Designing an antibody Fv against a DUF3168 domain-containing protein

An aspartate in a loop just beyond a glycine-rich helical stretch distinguishes this site on the target, a DUF3168 domain-containing protein from Rhodobacterales. The binder is an antibody Fv, made of heavy and light variable domains.

Target sequence: MADGYVTATMAGLIAALLADPGVTGIVGDRVVDEPGEGIGFPYIRLGRLEPVADDTDGTLGALVQAGLVVHSRPGQSGGRVEAARICEAIQAGLHRSETLICDGFTVVDVEVQTWAVDRARDGKSYEGRVALTVRLSA

Starting binder: VH: EVQLQQSGPDLVKPGASVKISCKTSGYTFTYYLIHWVKQSHGKSLEWIGGIATRNDITSYNQKFKDKATMTVDKSSSTGYMELRSLTSEDSAVYYCTRGMGSENNEDDGEYWGQGTLVTVSS VL: DIQMTQTTSSLSASLGDRVTITCSASQGIKSYLNWYQQKPDGTVKLLIYYASELESGVPSRFSGSGSGTDYSLTISNLEPEDIATYYCQQSLKYPLTFGGGTKLEIK

In silico complex, binder last:
Amino acid sequence: MADGYVTATMAGLIAALLADPGVTGIVGDRVVDEPGEGIGFPYIRLGRLEPVADDTDGTLGALVQAGLVVHSRPGQSGGRVEAARICEAIQAGLHRSETLICDGFTVVDVEVQTWAVDRARDGKSYEGRVALTVRLSA
Amino acid sequence: EVQLQQSGPDLVKPGASVKISCKTSGYTFTYYLIHWVKQSHGKSLEWIGGIATRNDITSYNQKFKDKATMTVDKSSSTGYMELRSLTSEDSAVYYCTRGMGSENNEDDGEYWGQGTLVTVSS
Amino acid sequence: DIQMTQTTSSLSASLGDRVTITCSASQGIKSYLNWYQQKPDGTVKLLIYYASELESGVPSRFSGSGSGTDYSLTISNLEPEDIATYYCQQSLKYPLTFGGGTKLEIK
């Protein structure tokens, strides 16, 4: 699989989320590939990133299947609302984005496929999982 | 306790530059954005820009793109904004803010510095 | 850019009154709307975020409502400390934009 698609998509997604006030107004600067110990809630981390070759019309390209994972630990009256709002903000900012930049590539399309919020295994927090695709051409 | 302490007031001449500091304490600097806001006397608030402190990603209001430069120093937990080619229209109070965030919906909210008055003589 | 409009620039009310300040956006902002209080000394404080969520430490006499393009801030049982200028601000898209402000004065 060609190099660079995953790295460019990862950096591009982080930058796009950090430039989106709908997202940063809830998660702040807490958009990370790997959370450090003591990262505060809520935060967004990168999940799986998987490139699939997508050469069309004589142009080299890839479809990058990407996951974003929202971590929320609401207080006494919380529940899943915070995680859902973050997922909605991610969708609003990324779905069919015309501003996502993946350095070294042309971003052809960005599609948020689906998202869902579930209670995490610890019983104390919620996880929002956003599945999206980024179509790149070289 | 979250604090944003801005540098003191500046009286400057037209054409000069000024660099305003925003020293933060009481929180993890790289988890929050720093925003800068202008308020001319008797006027509304104007957003200048914001900087993601972990990786220095900046977003500027187009109106200020050629006027302001935002930077951070992670080692001192300090944000900076430089204003260049000053004119009388740049005379204003400038605020830094820590963008909103939360932990368990118990976040400390959004915090504002005390403001820095910049006066451009003449 | 999304323009934020507060048509009432100044408003006088008596202590104990219920006061409503309005704000409209030039396009839908999906409840990405904050309300700020600026005291006469220049101190700025977030009151309401996401149109209706009360910031921690803000008295419950403050409330926010609205959707789409039209939003409002309500202060029930007005108190002397509420003398301030109130600004709405959209947080949906950069550049972040503020309304022109509504100065609240006590009769």

Binder residues carry the prefix H: or L: for the heavy or light chain, and unprefixed residues belong to the target. Numbering is sequential along each chain rather than by an antibody scheme. Every structure and outcome here is computed, and none has been confirmed by experiment.

In the starting model, the aspartate, Asp29, forms hydrogen bonds with H:Tyr31, H:Thr53 and H:Arg54. CDR-H3 reaches Arg30, Pro42, Pro74 and Glu82, while the light chain covers Ala19, Pro21, Gly22 and Arg85. Each design is built from and compared with the parent sequence, meaning the best design so far.

1. Does H:M100L + L:E53D + L:S91A bring about stronger binding than the starting sequence has? Prediction: Yes, stronger binding results, and this design becomes the parent sequence. In CDR-H3, H:Met100 only grazes Thr24, Gly25 and Gly28, whereas H:Leu100 rests against Gly25. Glycine leaves the helix backbone exposed, which may suit a branched hydrophobic side chain. L:Asp53 keeps the salt bridge to Arg85, and L:Ala91, like the serine, skims Pro21 and Gly22. No single replacement can take the credit.

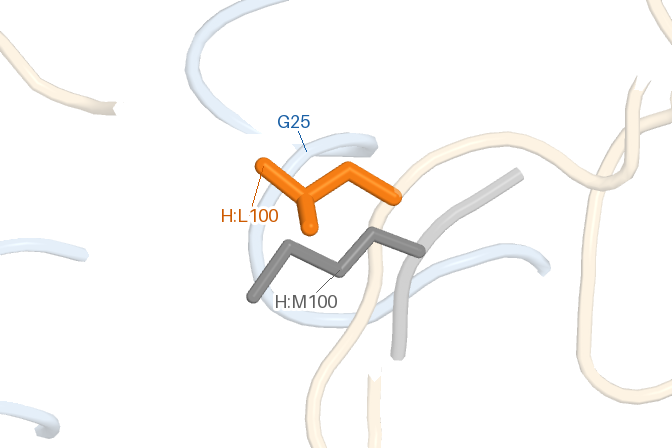
H:M100L beside Gly25, with the old side chain in gray, the new one in orange and the target in blue. Here and below, any dashes link polar atoms that lie close in one sampled model; only those that persist from model to model count as bonds in the text.

2. Is it correct to say that the L:Y32N variant outperforms the parent sequence in binding the target? Prediction: No, it underperforms. In CDR-L1, L:Tyr32 lies against Gly22, while asparagine finds no stable contact, suggesting that a broad ring is useful for covering this glycine. H:Asn104 gains a hydrogen bond to the Arg73 backbone, but H:Leu100 loses its packing against Gly25 and H:Ser102 its bond to Glu82.

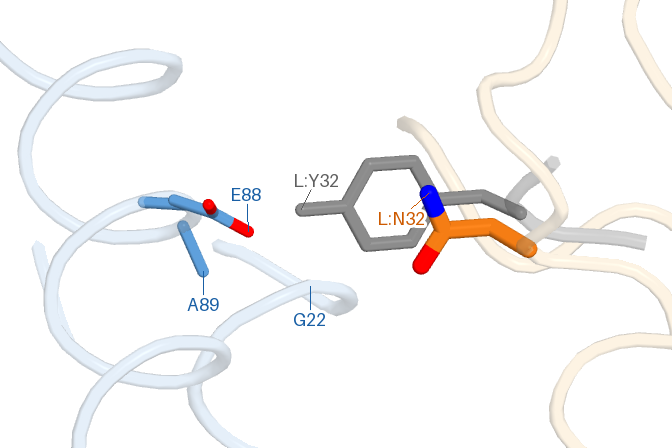
L:Y32N with target residues Gly22, Glu88 and Ala89.

3. How does predicted affinity change with H:Y32A? Prediction: It falls. In CDR-H1, H:Tyr32 brushes Gly28, Asp29 and Arg30, and alanine brushes only Asp29. Although H:Leu33 gains contact with Gly28, H:Leu100 loosens from Gly25 and H:Ser102 loses backbone hydrogen bonds with Ile26 and Arg30. The ring may therefore help position CDR-H3.

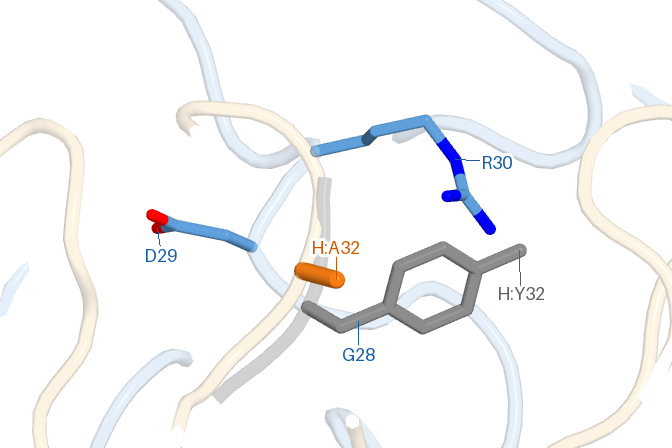
H:Y32A near Gly28, Asp29 and Arg30 of the target.

4. Weaker or stronger: the binder with H:T30G + H:L33W? Prediction: Much weaker. In the parent's CDR-H1, H:Thr30 lies at the edge of Asp29 and H:Leu33 fits against Thr24 and Asp29. The variant cannot be placed reliably, so its contacts are unknown. Tryptophan may be too bulky here, or glycine may loosen the loop.

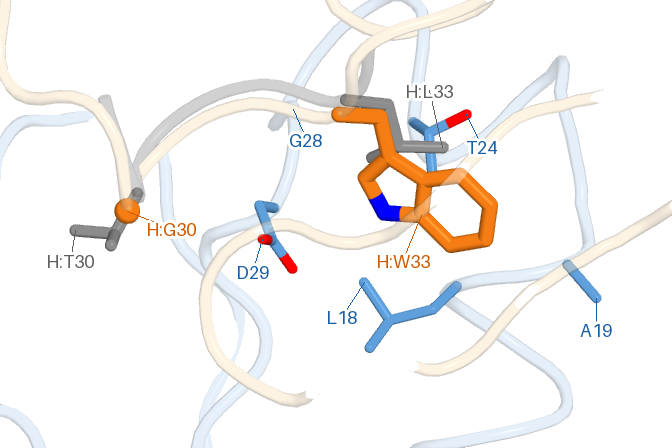
H:T30G + H:L33W laid onto the parent's pose, with Leu18, Thr24, Gly28 and Asp29.

5. Does H:Y31H + H:E103G strengthen binding relative to the parent sequence? Prediction: Yes, and both replacements are carried forward. In CDR-H1, H:His31 keeps the tyrosine's backbone bond with Asp29 and its packing against Ile39. It gives up contacts with Arg30, Gly38 and Gly40 but bonds to the Ile39 backbone. In CDR-H3, H:Glu103 only skims Arg30, Phe41 and Pro42, and glycine skims Arg30 alone. Shedding a poorly paired charge may help, though the two effects are not separated.

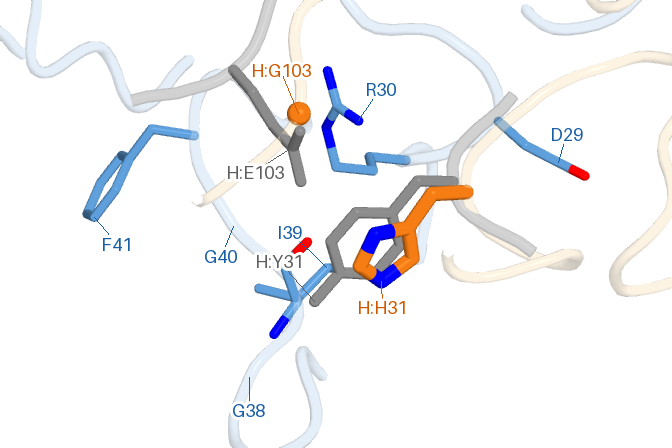
H:Y31H + H:E103G with Asp29, Arg30 and the target loop from Gly38 to Phe41.

6. Is it correct that H:Y32W + H:S102E + L:A91G outperforms the parent sequence? Prediction: No, it underperforms by a wide margin. H:Trp32 turns a light touch on Arg30 into packing, but H:Glu102 trades the serine's backbone bond to Arg30 for a place against Thr24 and Gly25, neither of which offsets its charge. L:Gly91 lacks the backbone bond with Gly22 that alanine makes in this parent, and H:His31 loses its bond to Ile39. These losses plausibly outweigh the added packing.

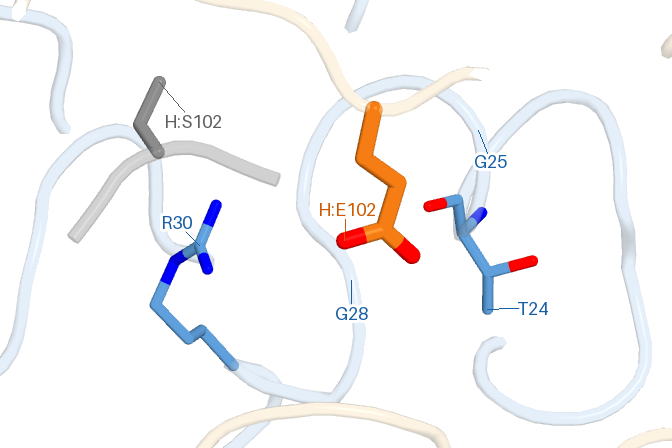
H:S102E with Thr24, Gly25, Gly28 and Arg30, the parent laid onto the variant's pose.

7. What happens to predicted affinity with H:I57T? Prediction: It falls. In CDR-H2, H:Ile57 sits against Ala15 on a target helix, whereas the smaller, more polar threonine hardly reaches Ala15 or Leu18. This nonpolar patch appears to prefer a larger hydrophobic partner.

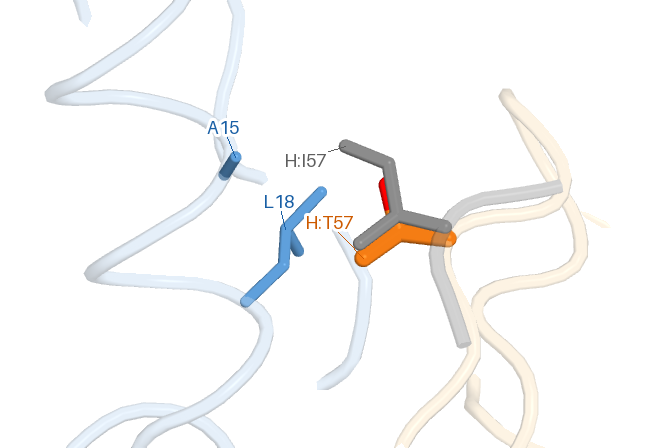
H:I57T opposite target residues Ala15 and Leu18.

8. Weaker or stronger: the binder with H:T30S + L:Y94L? Prediction: Much weaker. H:Ser30 grazes Asp29 as threonine does, and L:Leu94 in CDR-L3 covers Ala19 and Pro21 as tyrosine does. Elsewhere, H:His31 loses its bond to the Ile39 backbone and H:Leu33 gains contact with Gly28. These modest differences do not explain so large a drop.

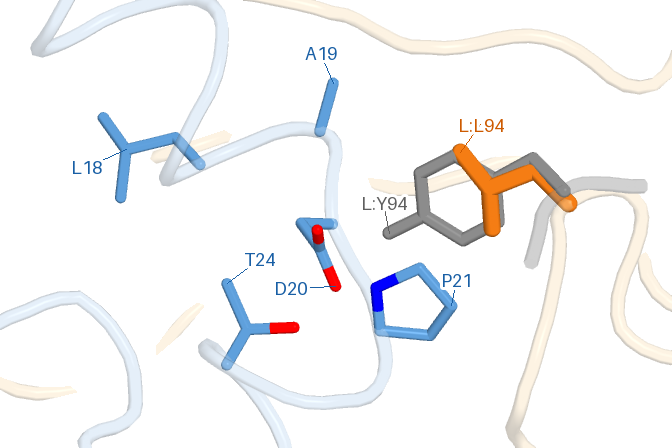
L:Y94L beside the target stretch from Leu18 to Pro21, and Thr24.

9. Does L:Y94F bring about stronger binding than that of the parent sequence? Prediction: No, binding weakens sharply. L:Tyr94 rests on Ala19 and Pro21, and with phenylalanine the model finds no dependable arrangement of the complex. Only the hydroxyl is removed, so that group seems important, although no hydrogen bond to the target accounts for its role.

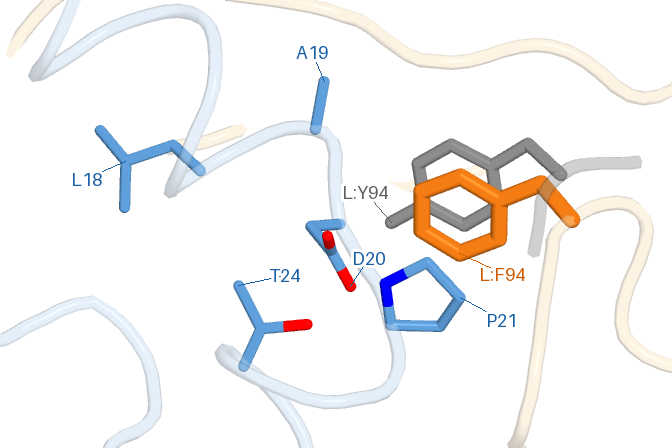
L:Y94F with Ala19, Asp20, Pro21 and neighboring target residues.

10. Is it correct to say that the H:G101P variant outperforms the parent sequence? Prediction: Yes, it does, and it becomes the new parent. H:Gly101 lightly touches Thr24, Gly25, Ile26 and Gly28, and proline only Gly25. The gains lie nearby, as H:Leu100 adds packing against Ile26 and Gly28, and H:Leu33 against Gly28. Proline restricts the backbone and may hold CDR-H3 in a shape that seats the neighboring leucine better.

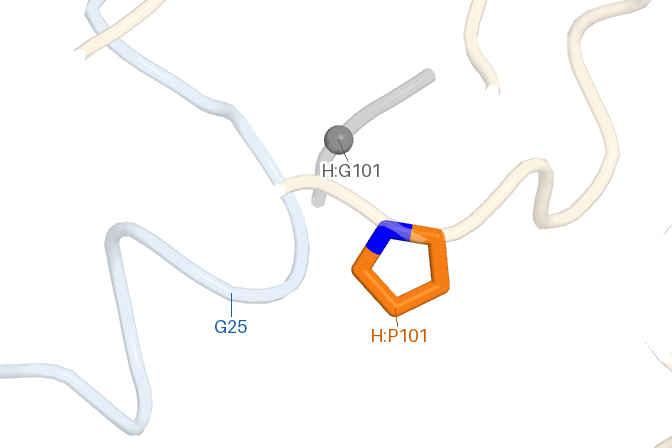
H:G101P beside Gly25, the parent laid onto the variant's pose.

11. What change in predicted affinity results from H:H31Y? Prediction: It falls steeply. Both residues pair with the Asp29 backbone, lie against Arg30 and Ile39, and bond to the Ile39 backbone. Histidine is thus favored over the original tyrosine in this background, for a reason the contacts do not reveal.

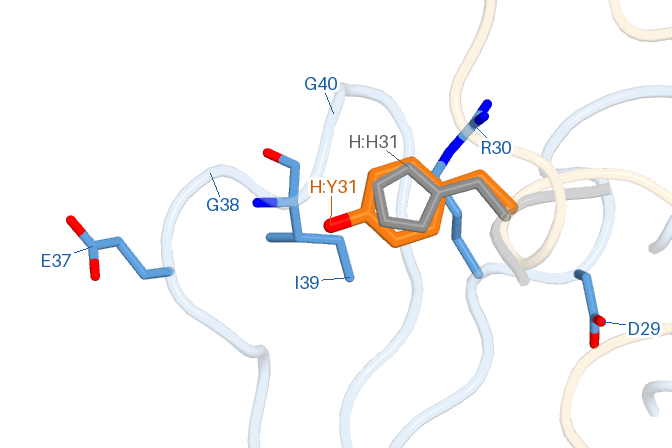
H:H31Y with Asp29, Arg30 and the target stretch from Glu37 to Gly40.

12. Weaker or stronger: the binder with H:H31W + H:N55L? Prediction: Stronger, and both replacements join the parent sequence. H:Trp31 loses the histidine's hydrogen bond to Ile39 but keeps the Asp29 backbone bond and the packing against Arg30 and Ile39. In CDR-H2, H:Leu55 stays at the fringe of Ile14 and Leu18, like the asparagine. Its neighbor H:Arg54 gains a salt bridge with Asp29 and a bond to the Val31 backbone. That pairing may explain the gain, and either replacement could promote it.

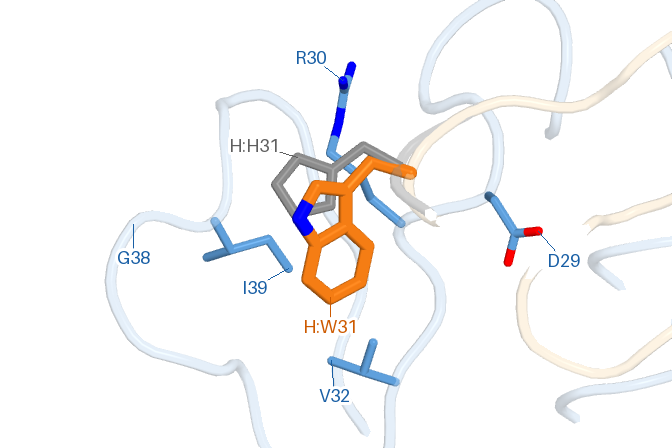
H:H31W among target residues Asp29, Arg30, Val32, Gly38 and Ile39.

13. Does H:L100I + H:P101Y bring about stronger binding? Prediction: No; binding roughly matches that of the parent sequence, which is retained. H:Ile100 keeps the leucine's contacts with Ile26 and Gly28 but not Gly25. H:Tyr101 covers that glycine, which proline only brushes, and adds a backbone bond to it. H:Asn104 loses its packing against Glu82, and the gains and losses seem to cancel.

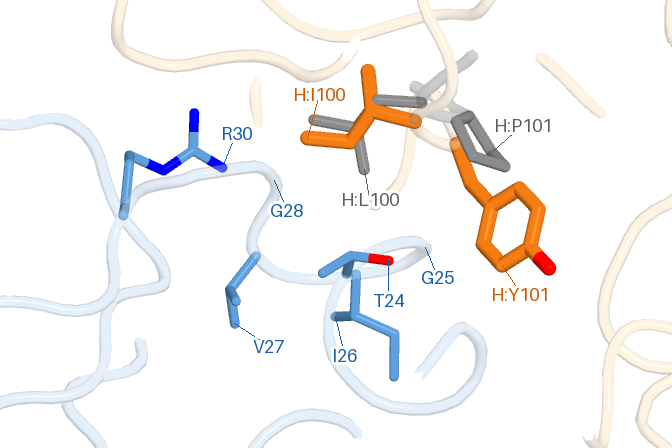
H:L100I + H:P101Y along the target from Thr24 to Gly28, with Arg30.

14. Is it correct that the H:L100S variant binds better than the parent sequence? Prediction: No, it binds far worse. H:Leu100 spans Gly25, Ile26 and Gly28, whereas the serine variant has no trustworthy placement on the target. A small polar side chain probably cannot cover this largely nonpolar surface.

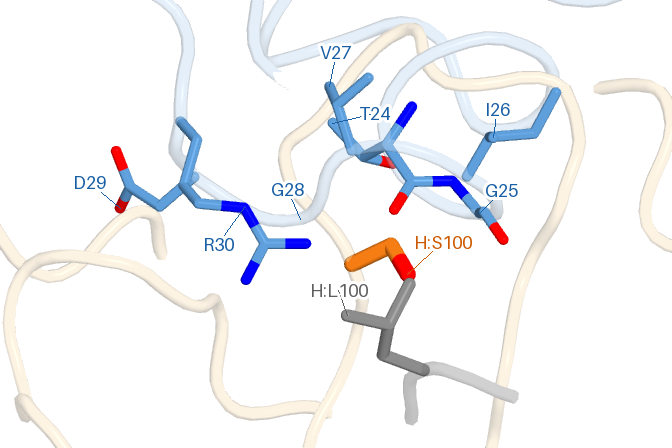
H:L100S laid onto the parent's pose, with the target from Thr24 to Arg30.

15. How does predicted affinity respond to H:R54L + L:Y32W + L:Y94N? Prediction: It falls greatly. H:Leu54 keeps a backbone bond to Asp29 but cannot make the arginine's salt bridge or its bond to Val31. L:Trp32 extends the tyrosine's coverage of Gly22 to Ile26 and Ala89. L:Asn94 stays against Pro21 but exchanges packing on Ala19 for a bond to its backbone. The binder also shifts, and H:Asn104 no longer presses against Glu82. The lost charge pair and the missing L:Tyr94 are both plausible causes.

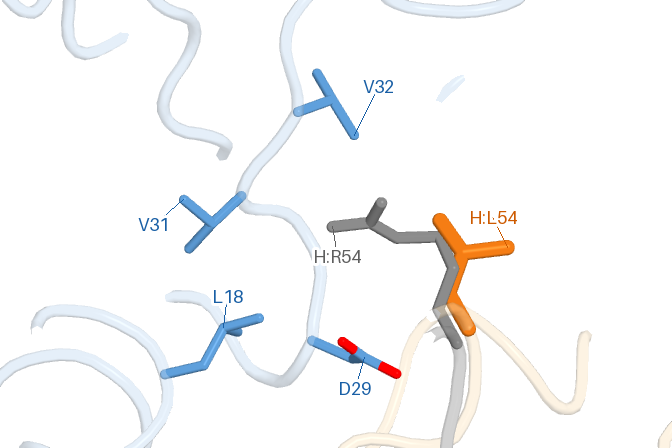
H:R54L with target residues Leu18, Asp29, Val31 and Val32.

16. Weaker or stronger: the binder with H:Y32D + H:L100I? Prediction: Weaker. Of the leucine's partners, H:Ile100 here keeps only Gly25. H:Asp32 still grazes Asp29 but no longer Arg30, while H:Asp108 loses its salt bridge with Arg30 and H:Asn104 its packing against Glu82. Putting an acid in place of a ring near Asp29 may unsettle the region, although isoleucine could share the blame.

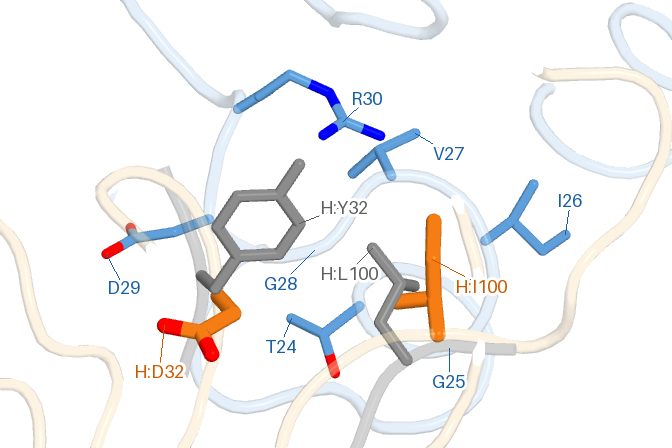
H:Y32D + H:L100I beside the target from Thr24 to Arg30.

17. Does H:L100E give stronger binding than the parent sequence? Prediction: No, binding weakens markedly. The leucine's fit over Gly25, Ile26 and Gly28 gives way to a complex too uncertain to interpret. Burying a carboxylate against this uncharged patch would probably be costly.

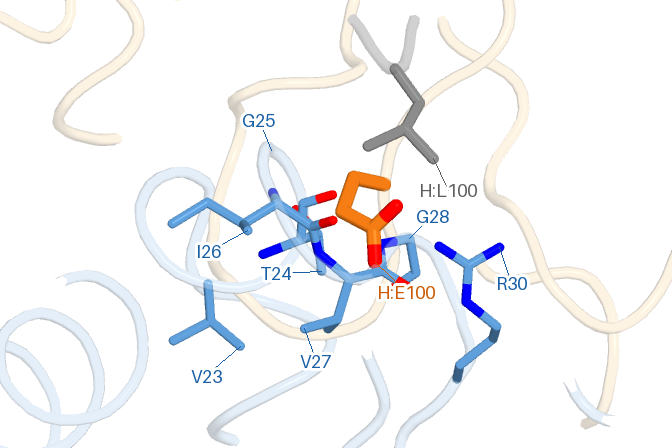
H:L100E laid onto the parent's pose, with the target from Val23 to Gly28, and Arg30.

The best overall is design 12, which is predicted to bind far better than the start and has a confidently modelled interface. Relative to the start, it carries H:Y31W + H:N55L + H:M100L + H:G101P + H:E103G + L:E53D + L:S91A.

Final binder: VH: EVQLQQSGPDLVKPGASVKISCKTSGYTFTWYLIHWVKQSHGKSLEWIGGIATRLDITSYNQKFKDKATMTVDKSSSTGYMELRSLTSEDSAVYYCTRGLPSGNNEDDGEYWGQGTLVTVSS VL: DIQMTQTTSSLSASLGDRVTITCSASQGIKSYLNWYQQKPDGTVKLLIYYASDLESGVPSRFSGSGSGTDYSLTISNLEPEDIATYYCQQALKYPLTFGGGTKLEIK

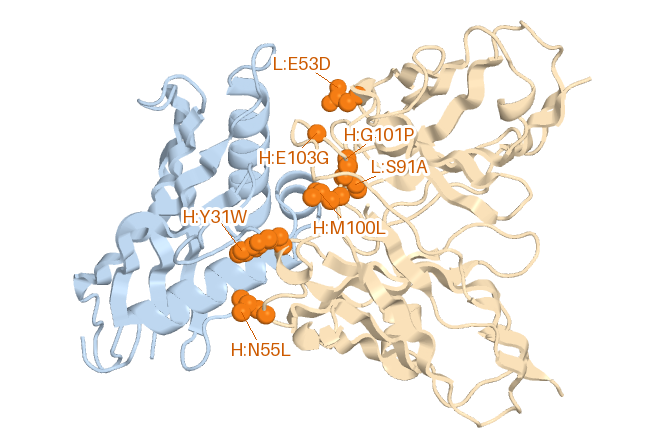
The whole final complex, with the target in pale blue, the binder in pale orange and side chains that differ from the start as orange spheres.

Around Asp29, the predictions favor backbone hydrogen bonds from H:Trp31, H:Thr53 and H:Arg54, reinforced by the arginine's positive charge. H:Trp31 also lays a ring against Arg30 and Ile39, though its benefit is seen only together with H:Leu55, and tyrosine there fares much worse than histidine. Acidic side chains meet the target's arginines, H:Asp108 pairing with Arg30 and L:Asp53 with Arg85.

Along the helices, the predictions favor hydrophobic cover: H:Leu100 over Gly25, Ile26 and Gly28, supported by H:Pro101, with H:Leu33 against Thr24 and H:Ile57 against Ala15 and Leu18. They also favor keeping L:Tyr32 on Gly22, L:Tyr94 with its hydroxyl by Ala19 and Pro21, and H:Tyr32 despite its slight direct contact.

The clearest things to avoid are a polar or charged replacement for H:Leu100, a smaller polar one for H:Ile57 or L:Tyr32, removal of the H:Tyr32 ring, and even phenylalanine for L:Tyr94. Enlarging H:Leu33, making H:Ser102 acidic and removing the charge of H:Arg54 also look unfavorable, but each is seen only alongside other replacements.